# Redesigning a nanobody against a BolA family transcriptional regulator

The target was a BolA family transcriptional regulator from Alphaproteobacteria.

Target sequence: MTVKKNIEKKLNNQLQPTLLEVIDESALHAGHAHSRPEGETHFRVRVASSAFNDISRIAAHRMVHDIIKDELSGPIHALSLETIKP

Starting nanobody: QVQLVESGGGLVQAGGSLRLSCAASGNIDNIESMGWYRQTPGSQRELVATIKVIGGSFAGNTNYVDSVKGRFTISGDNAKNTVYLQMSSLKPEDTAVYYCNLDLKIEGMPSKYSYWGQGTQVTVSS

The predicted pose of the binder on its target:
Amino acid sequence: MTVKKNIEKKLNNQLQPTLLEVIDESALHAGHAHSRPEGETHFRVRVASSAFNDISRIAAHRMVHDIIKDELSGPIHALSLETIKP
Amino acid sequence: QVQLVESGGGLVQAGGSLRLSCAASGNIDNIESMGWYRQTPGSQRELVATIKVIGGSFAGNTNYVDSVKGRFTISGDNAKNTVYLQMSSLKPEDTAVYYCNLDLKIEGMPSKYSYWGQGTQVTVSS
């Protein structure tokens, strides 16, 4: 199972989001692969969930980090994240 | 808090040109990058072009999706905190809502705050 699919599964299960976009940006930058990590290493995530209500933006980021910490400690080198209160 | 204001979209004939603008304001001292994405109904947002910020300047690396290379150019104006997308040789396939994106570094965190504009429609007629 790909890193992208693992992230999607974990976020869907834990946050039950009303919006979830997980974009692997590594392949879109392949033209300059000599100067950047290979594979599924760069992700852009937009996630809307009521789980983010009544908490700070940084707390929402930490919540996402905790959910996908295996991927963040392993293959992921860059994560651009938008947490959205529905 | 960061605010992004896009402008410059509209209707244009195939082969024509448009310039999109995105002005950034608010707490933007830690910008890592800015860029343009586009989206059609039923799809995720697609990267179009990005530019990295180095030393507070839009002088870093640029990246483009292959389908726009040679036709689109991303640039920035440091004095106005504004990025531009110069779009030339436009095709009907370029029709989409174009979104400005800004990534801010977060001290001590592996992720970045990602901010988005409300989007501007570009429609390319045949």

Every structure and every change in binding described here was computed; none was measured in the laboratory.

## CDR3 against the target's helix: positions 106 and 113

The first mutant examined I106V, in the binder's CDR3 loop. Binding to the target was predicted to be enhanced by it, and the swap was carried forward. Ile106 had made only slight contact with the target's Ile58 and His61, and Val106 made no steady contact at all. The binder's Met109 also lost its contact with Ile58. These contacts do not explain the gain; at most, they suggest that little depended on the original side chain.

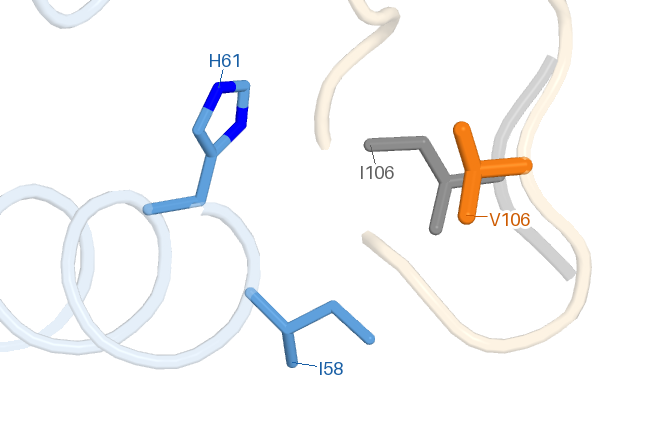
Close-up of I106V near the target's Ile58 and His61, with the old side chain in gray, the new one in orange and the target's residues in blue. Only one of the repeated predictions is pictured each time, with dashes for its possible hydrogen bonds; some don't hold up in repeat predictions, and the text doesn't count them.

The next mutant carried Y113T, further along CDR3. With this swap in place, binding was predicted to fall, so the current lead was kept. Tyr113 had lain across the target's Arg57 and His61, whereas Thr113 reached only His61. Hydrogen bonds from the binder's Ser111 to His61 and from its Tyr115 to Arg57 also disappeared, although Met109 gained contact with His61. The smaller side chain probably covered too little of the helix.

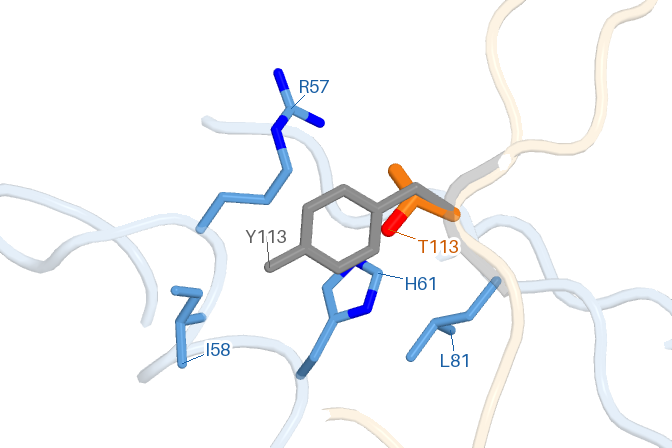
Close-up of Y113T beside the target's Arg57, Ile58, His61 and Leu81.

Position 113 was then tested with Y113W. With the swap applied, binding to the target was presumably maintained at about the same level, and the current lead did not change. Trp113 kept the contacts with the target's Arg57 and His61 and added Ile58. The binder's Gln39 gained a hydrogen bond to the target's Glu21, while Ser111 lost its bond to His61. One large aromatic side chain appeared able to stand in for another here.

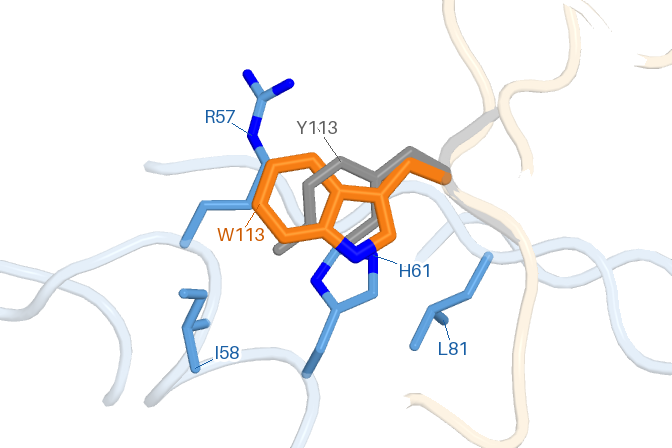
Close-up of Y113W beside the target's Arg57, Ile58, His61 and Leu81.

Another mutant combined K112R and Y113I, neighbors in CDR3. Binding was predicted to be enhanced by the pair, and both swaps were carried forward. Arg112 kept the backbone hydrogen bonds to the target's Leu79 and Leu81 and added side-chain contact with Ser80. Ile113 still covered Arg57 and His61, and the binder's Met109 now touched Ile58 and His61. The hydrogen bond from Ser111 to His61 was lost. The added contact from both regions may have helped, but the two swaps were not separated.

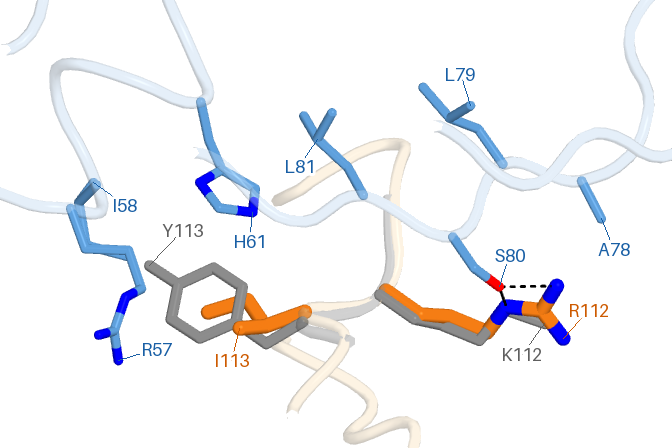
Close-up of K112R and Y113I with the target's Arg57, Ile58, His61, Ala78, Leu79, Ser80 and Leu81.

## The middle of CDR3: positions 110 to 112

The next mutant carried S111A. With the swap in place, binding was predicted to fall, and the current lead stayed as it was. Ser111 had formed a hydrogen bond to the target's His65 while touching His65 and Leu79. Ala111 kept the touching contacts but could not make the side-chain hydrogen bond, a plausible reason for the loss. A new contact between the binder's Tyr37 and the target's Glu25 did not make up for it.

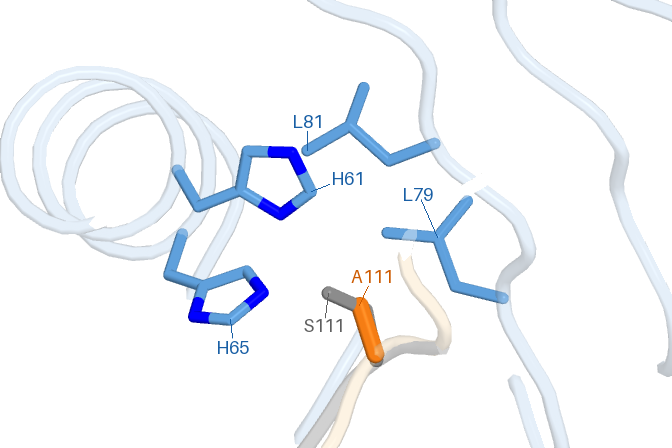
Close-up of S111A near the target's His61, His65, Leu79 and Leu81.

A double mutant paired N101H, near the start of CDR3, with R112L. With both swaps applied, binding to the target was presumably much reduced, and neither was kept. His101 retained the hydrogen bond to the target's Arg44 and also lay against it. Leu112 retained its backbone bonds to Leu79 and Leu81 and its contact with Ser80. The binder's Ser114 gained a hydrogen bond to Ser80 but lost its packing against Ser80 and Leu81. Such modest changes do not account for so large a drop, and neither swap can be singled out.

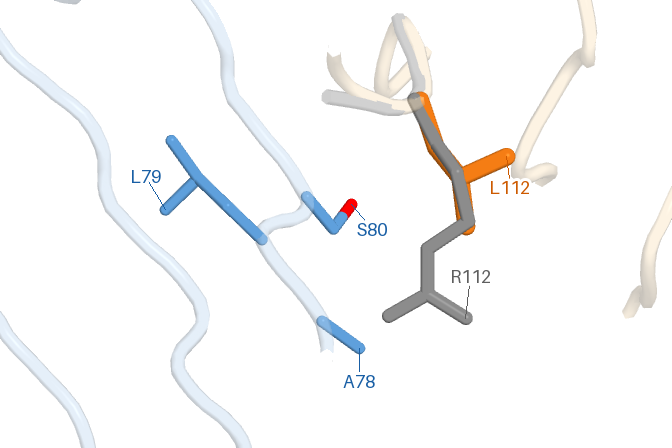
Close-up of R112L near the target's Ala78, Leu79 and Ser80.

Position 111 was revisited with S111R. Binding to the target was predicted to be greatly diminished by it, and the current lead was retained. Arg111 still touched the target's His65, but it gave up the hydrogen bond to that residue and the contact with Leu79. In exchange it met Leu72 and formed a hydrogen bond to that residue's backbone. The likeliest reason is size: a long, charged side chain replaced a small one in a close-fitting part of the loop.

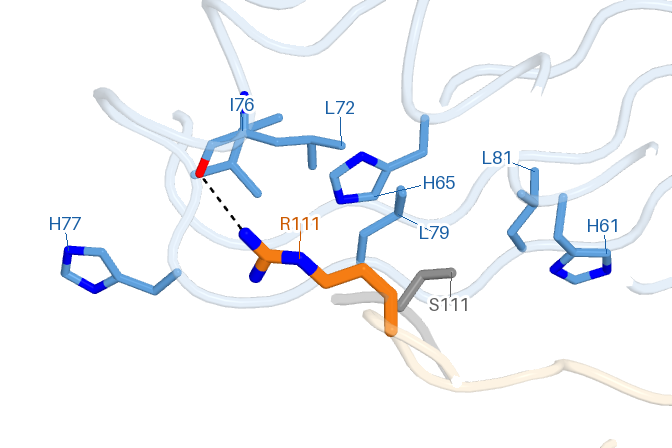
Close-up of S111R with the target's His61, His65, Leu72, Ile76, His77, Leu79 and Leu81.

The following mutant joined S111E with R112Q. With both in place, binding was predicted to fall, and the current lead was unchanged. Glu111 reproduced the serine's contacts: a hydrogen bond to the target's His65 and packing against His65 and Leu79. Gln112 kept the backbone bonds to Leu79 and Leu81 and exchanged its packing against Ser80 for a hydrogen bond. The listed contacts were therefore almost fully preserved and do not explain the loss, nor do they show which swap caused it.

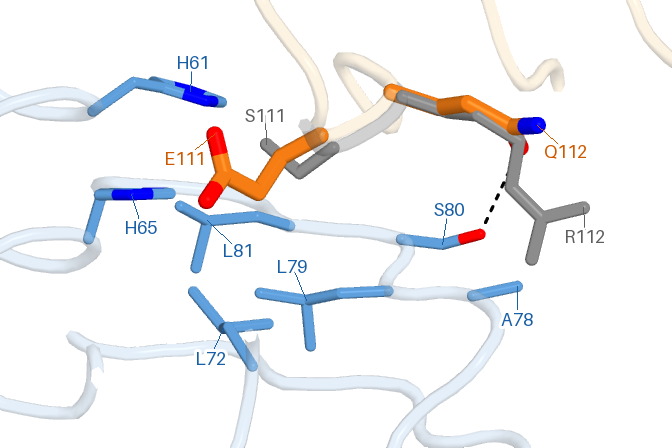
Close-up of S111E and R112Q with the target's His61, His65, Leu72, Ala78, Leu79, Ser80 and Leu81.

A triple mutant brought together P110K, S111A and I113M. With all three applied, binding to the target was presumably enhanced, and all were carried forward. Pro110 had only rested on the target's His65. The side chain of Lys110 formed hydrogen bonds to the backbone of Leu72 and Ile76 and lay against His77, while its own backbone bonded to His65. Ala111 lost the serine's contacts with His65 and Leu79, but its backbone formed a hydrogen bond to His61. Met113 covered Arg57, Ile58 and His61.

Around them, the binder's Met109 moved its contact from Ile58 to Arg62, Gln44 moved from Glu21 to Ile23, and Ser114 gained a backbone hydrogen bond to Arg57. Trp116 lost contact with Arg46. The new polar contacts of the long lysine may have contributed, but the trio was tested only as a set. S111A alone had been predicted to weaken an earlier lead, so its effect may depend on its neighbors.

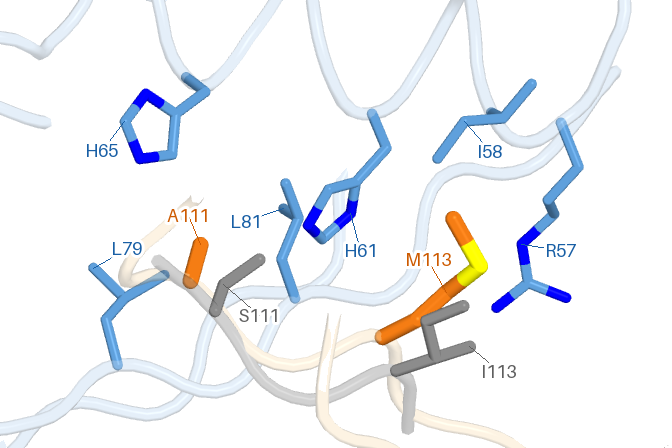
Close-up of S111A and I113M with the target's Arg57, Ile58, His61, His65, Leu79 and Leu81.

## Around the target's Arg44: positions 101, 103, 114 and 115

The next mutant combined N101F and S114N, at opposite ends of CDR3. Binding to the target was predicted to be diminished by the pair, and neither swap was kept. Asn101 and Ser114 had each formed a hydrogen bond to the target's Arg44. Phe101 only lay against that arginine, and Asn114 no longer bonded to it. Asn114 did keep its backbone bonds to Arg57 and Leu81 and its contacts with Ser80, Leu81 and Glu82. The binder's Gln44 lost contact with Ile23. Fewer polar contacts with a charged residue may explain the drop, though the swaps cannot be separated.

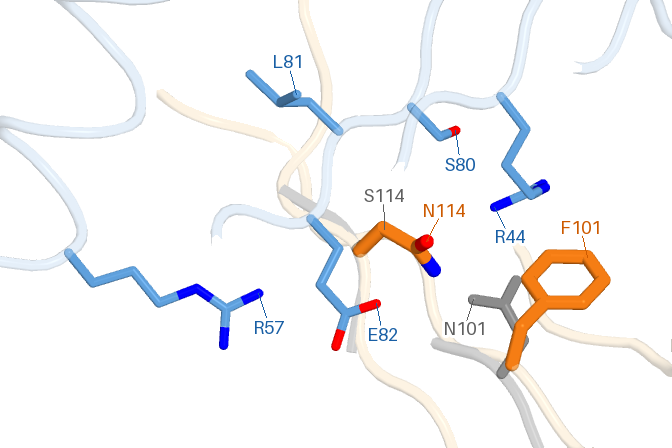
Close-up of N101F and S114N with the target's Arg44, Arg57, Ser80, Leu81 and Glu82.

Another mutant tested Y115W, near the end of CDR3. With this swap in place, binding was predicted to stay about level, and the current lead was kept. Tyr115 had lain against the target's Arg57, and Trp115 did the same, with no other change in contacts. Both side chains are broad and aromatic, which probably made them interchangeable.

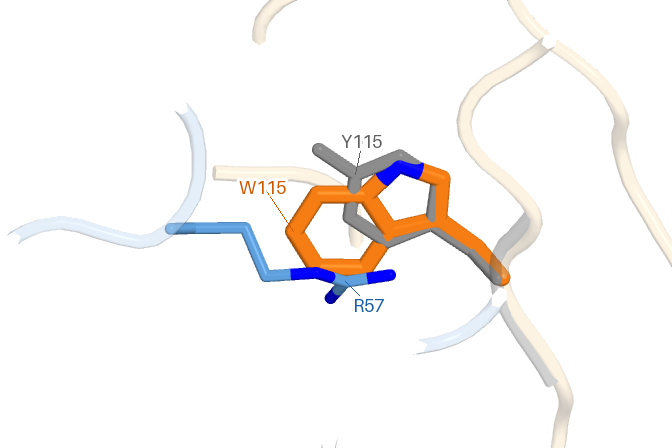
Close-up of Y115W beside the target's Arg57.

A triple mutant then combined N101D, D103S and R112Q. With the three swaps applied, binding to the target was presumably reduced, and none was adopted. Asp101 gained a salt bridge with the target's Arg44, just as Ser103 lost the one made by Asp103. Ser103 kept the hydrogen bond to Ser80. Gln112 kept its backbone bonds to Leu79 and Leu81 and added a bond to Ser80. The binder's Asn63 and Val65 gained contact with Leu28, while Gln44 lost Ile23. Moving the negative charge from 103 to 101 may not have been an equal exchange, but the combination hides each swap's share.

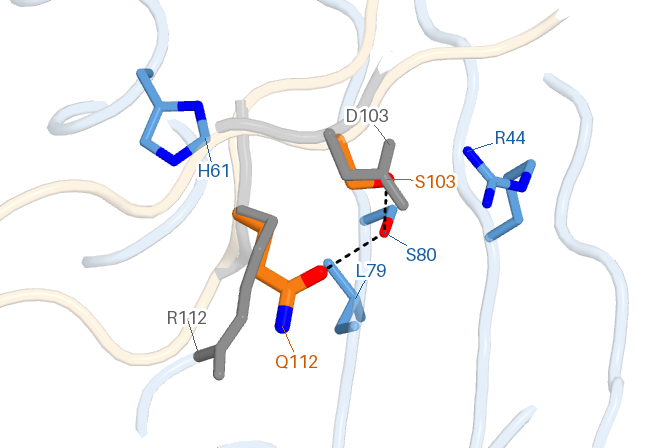
Close-up of D103S and R112Q with the target's Arg44, His61, Leu79 and Ser80.

The next mutant paired N101H with Y115W. Binding to the target was predicted to be essentially unaffected by the two swaps, and the current lead remained. His101 bonded to the target's Ser80 instead of Arg44, and Trp115 still covered Arg57. Several other links to Arg44 vanished: hydrogen bonds from the binder's Tyr37 and Ser114, and the salt bridge from Asp103. Only a backbone hydrogen bond from the binder's Arg45 was gained there. The contacts do not explain why such losses carried no clear predicted cost.

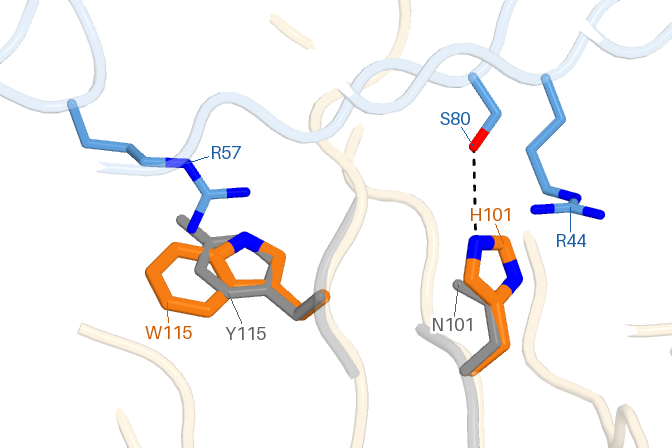
Close-up of N101H and Y115W with the target's Arg44, Arg57 and Ser80.

Position 114 was next changed alone, by S114F. With the swap in place, binding was predicted to fall, and the current lead was retained. Phe114 lay against the target's Arg44, Ser80, Leu81 and Glu82 and kept the backbone bonds to Arg57 and Leu81, but the serine's hydrogen bond to Arg44 was gone. The binder's Asn101 also lost its bond to Arg44, Trp116 lost contact with Glu82, and Gln44 lost Ile23. Val106 gained contact with His61. A bulky, nonpolar side chain was probably a poor substitute for a small polar one between charged residues.

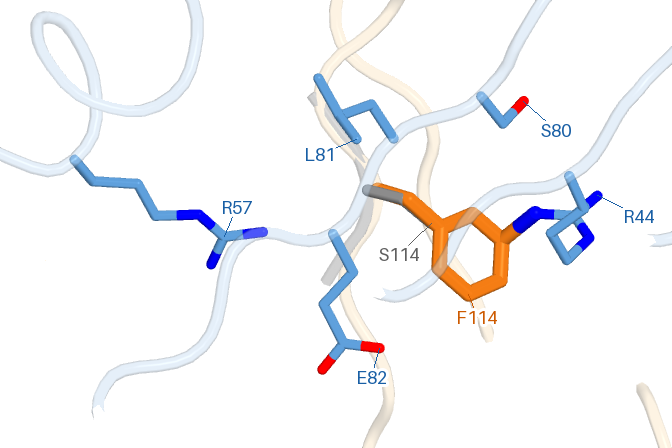
Close-up of S114F with the target's Arg44, Arg57, Ser80, Leu81 and Glu82.

## Combined and single changes along CDR3

A further triple mutant contained M109N, K110L and S114F. With these swaps applied, binding to the target was presumably much reduced, and none was kept. The modelling gave no reliable placement of this mutant on the target, so its new contacts cannot be described. In the current lead, Met109 touched the target's His61, Arg62 and His65, and Lys110 bonded to the backbone of Leu72 and Ile76. Leucine cannot form such side-chain hydrogen bonds, which may be part of the reason.

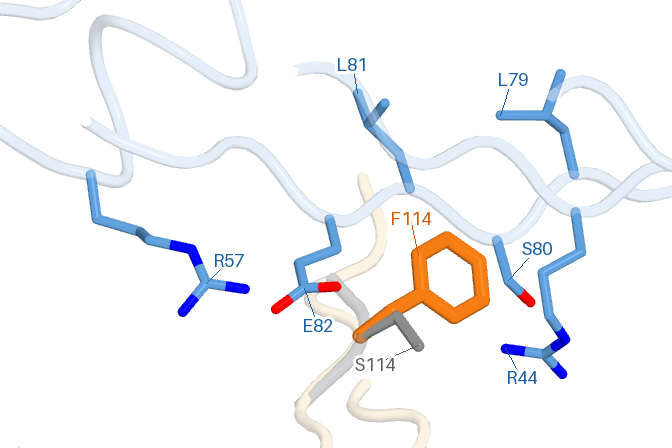
Close-up of S114F, laid onto the earlier design's pose, with the target's Arg44, Arg57, Leu79, Ser80, Leu81 and Glu82.

Another triple mutant carried D103N, K110F and A111Y. Binding to the target was predicted to be greatly diminished by the set, and the current lead was unchanged. Again the mutant could not be placed reliably. The swaps removed the negative charge that had paired with the target's Arg44, removed the lysine near Leu72 and Ile76, and put a large ring where Ala111 had sat close to His61. Any of these might have contributed, and the result does not tell them apart.

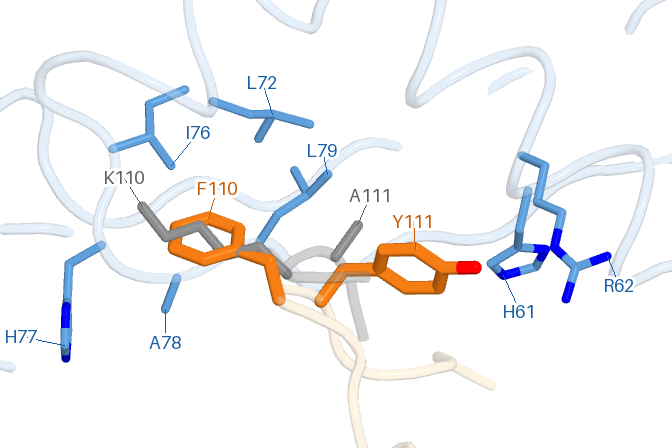
Close-up of K110F and A111Y with the target's His61, Arg62, Leu72, Ile76, His77, Ala78 and Leu79.

Position 103 was then tested alone with D103E. With this swap in place, binding was predicted to stay about level, and the current lead was kept. Glu103 preserved both the salt bridge with the target's Arg44 and the hydrogen bond to Ser80. The binder's Val106 gained contact with Ile58, while hydrogen bonds from Tyr37 to Glu25 and from Asn101 to Arg44 were lost. Keeping the negative charge probably mattered more than the exact length of the side chain.

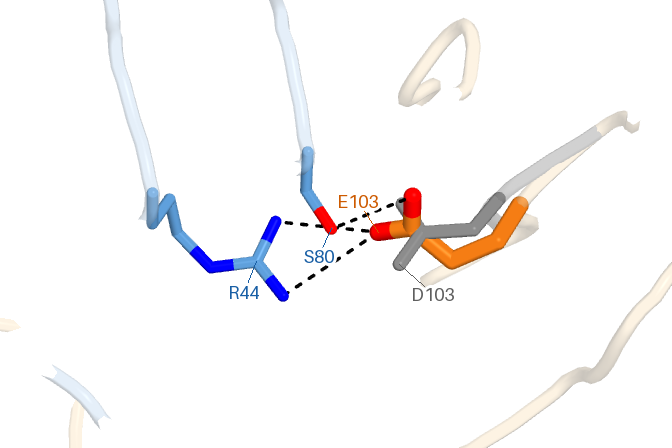
Close-up of D103E with the target's Arg44 and Ser80.

A double mutant combined M109Q and A111S. With both applied, binding to the target was presumably reduced, and neither was kept. Gln109 made only faint contact with the target's His61 and His65, and lost Arg62. Ser111 formed a hydrogen bond to His61 and touched His61 and Leu79. The backbone of Lys110 exchanged its bond to His65 for one to Leu79. Replacing a greasy side chain with a polar one at 109 may have weakened the packing, though A111S cannot be excluded as a cause.

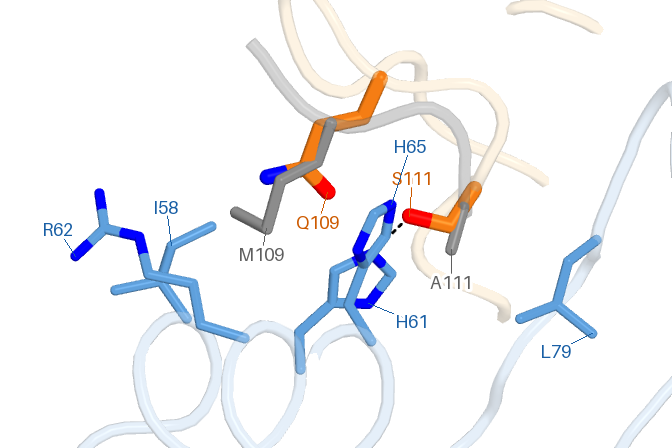
Close-up of M109Q and A111S with the target's Ile58, His61, Arg62, His65 and Leu79.

Position 114 was also tested with S114E. Binding to the target was predicted to be diminished by it, and the current lead stayed in place. Glu114 touched the target's Arg44, Ser80 and Leu81 and kept the backbone bonds to Arg57 and Leu81. It also sat near Glu82, which carries the same charge, and this repulsion is a likely reason for the loss. Three other links disappeared: Asp103 and Asn101 to Arg44, and Tyr37 to Glu25.

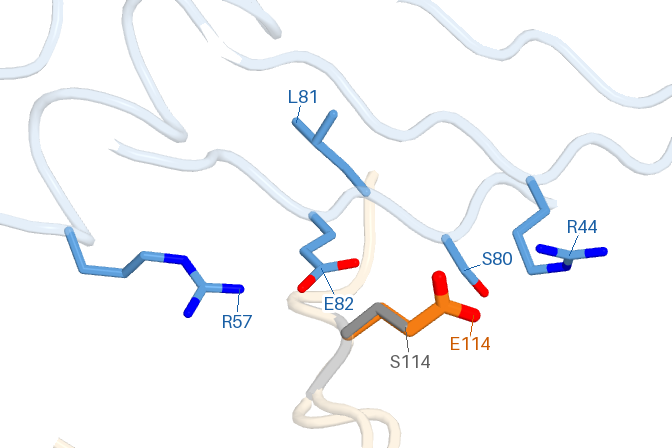
Close-up of S114E with the target's Arg44, Arg57, Ser80, Leu81 and Glu82.

## The overall best design

The best design was the mutant that introduced P110K, S111A and I113M on top of the earlier gains. Relative to the start it carried I106V, P110K, S111A, K112R and Y113M. Its binding was predicted to be far better than the starting design's, and its modelled interface was held with moderate confidence.

Final nanobody: QVQLVESGGGLVQAGGSLRLSCAASGNIDNIESMGWYRQTPGSQRELVATIKVIGGSFAGNTNYVDSVKGRFTISGDNAKNTVYLQMSSLKPEDTAVYYCNLDLKVEGMKARMSYWGQGTQVTVSS

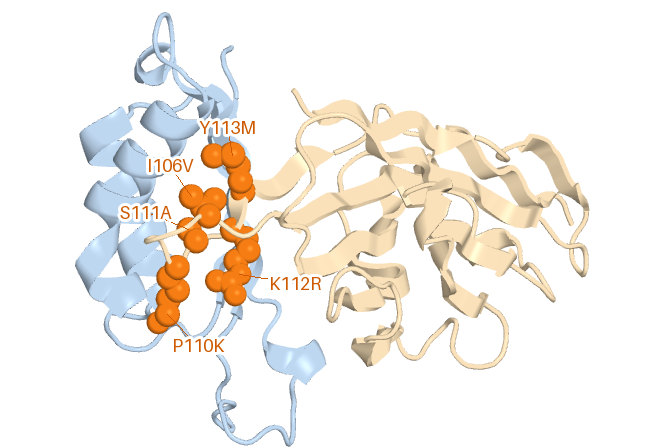
The whole final complex, with the target in pale blue, the binder in pale orange and the side chains that differ from the start as orange spheres.

## What this target wants from a binder

The predictions favored a CDR3 that covers the target's helix around Arg57, His61 and His65, pairs with its strand at Leu79 and Leu81, and presents polar or negative groups to Arg44.

On the helix side, position 113 favored a side chain large enough to cover both Arg57 and His61. Tyrosine and tryptophan scored alike, isoleucine and methionine appeared in improved combinations, and threonine fell short. Position 115 accepted either tyrosine or tryptophan against Arg57. Methionine at 109 looked useful, since both polar replacements appeared in weaker mutants, though never alone. Lysine at 110 could reach the backbone of Leu72 and Ile76; it arrived with other swaps, and its two nonpolar replacements were also tested only in combinations.

Position 111 favored a small residue. Arginine was strongly unfavorable, and glutamate and tyrosine appeared only in losing combinations. The choice between serine and alanine seemed to depend on the surrounding loop. At 112, arginine was part of an improved pair, while leucine and glutamine occurred only in weaker mutants; backbone pairing survived every modelled change there, so it cannot by itself explain the preference.

Near Arg44, position 103 favored a negative charge, with aspartate and glutamate about equal. Serine at 114 was the clearest preference: phenylalanine and glutamate each weakened predicted binding alone, and asparagine did so with a partner. Asparagine at 101 remained a reasonable choice, but no swap there was tested singly. The predictions therefore advise against bulk at 111, bulk or negative charge at 114, and a side chain too short to span the helix at 113.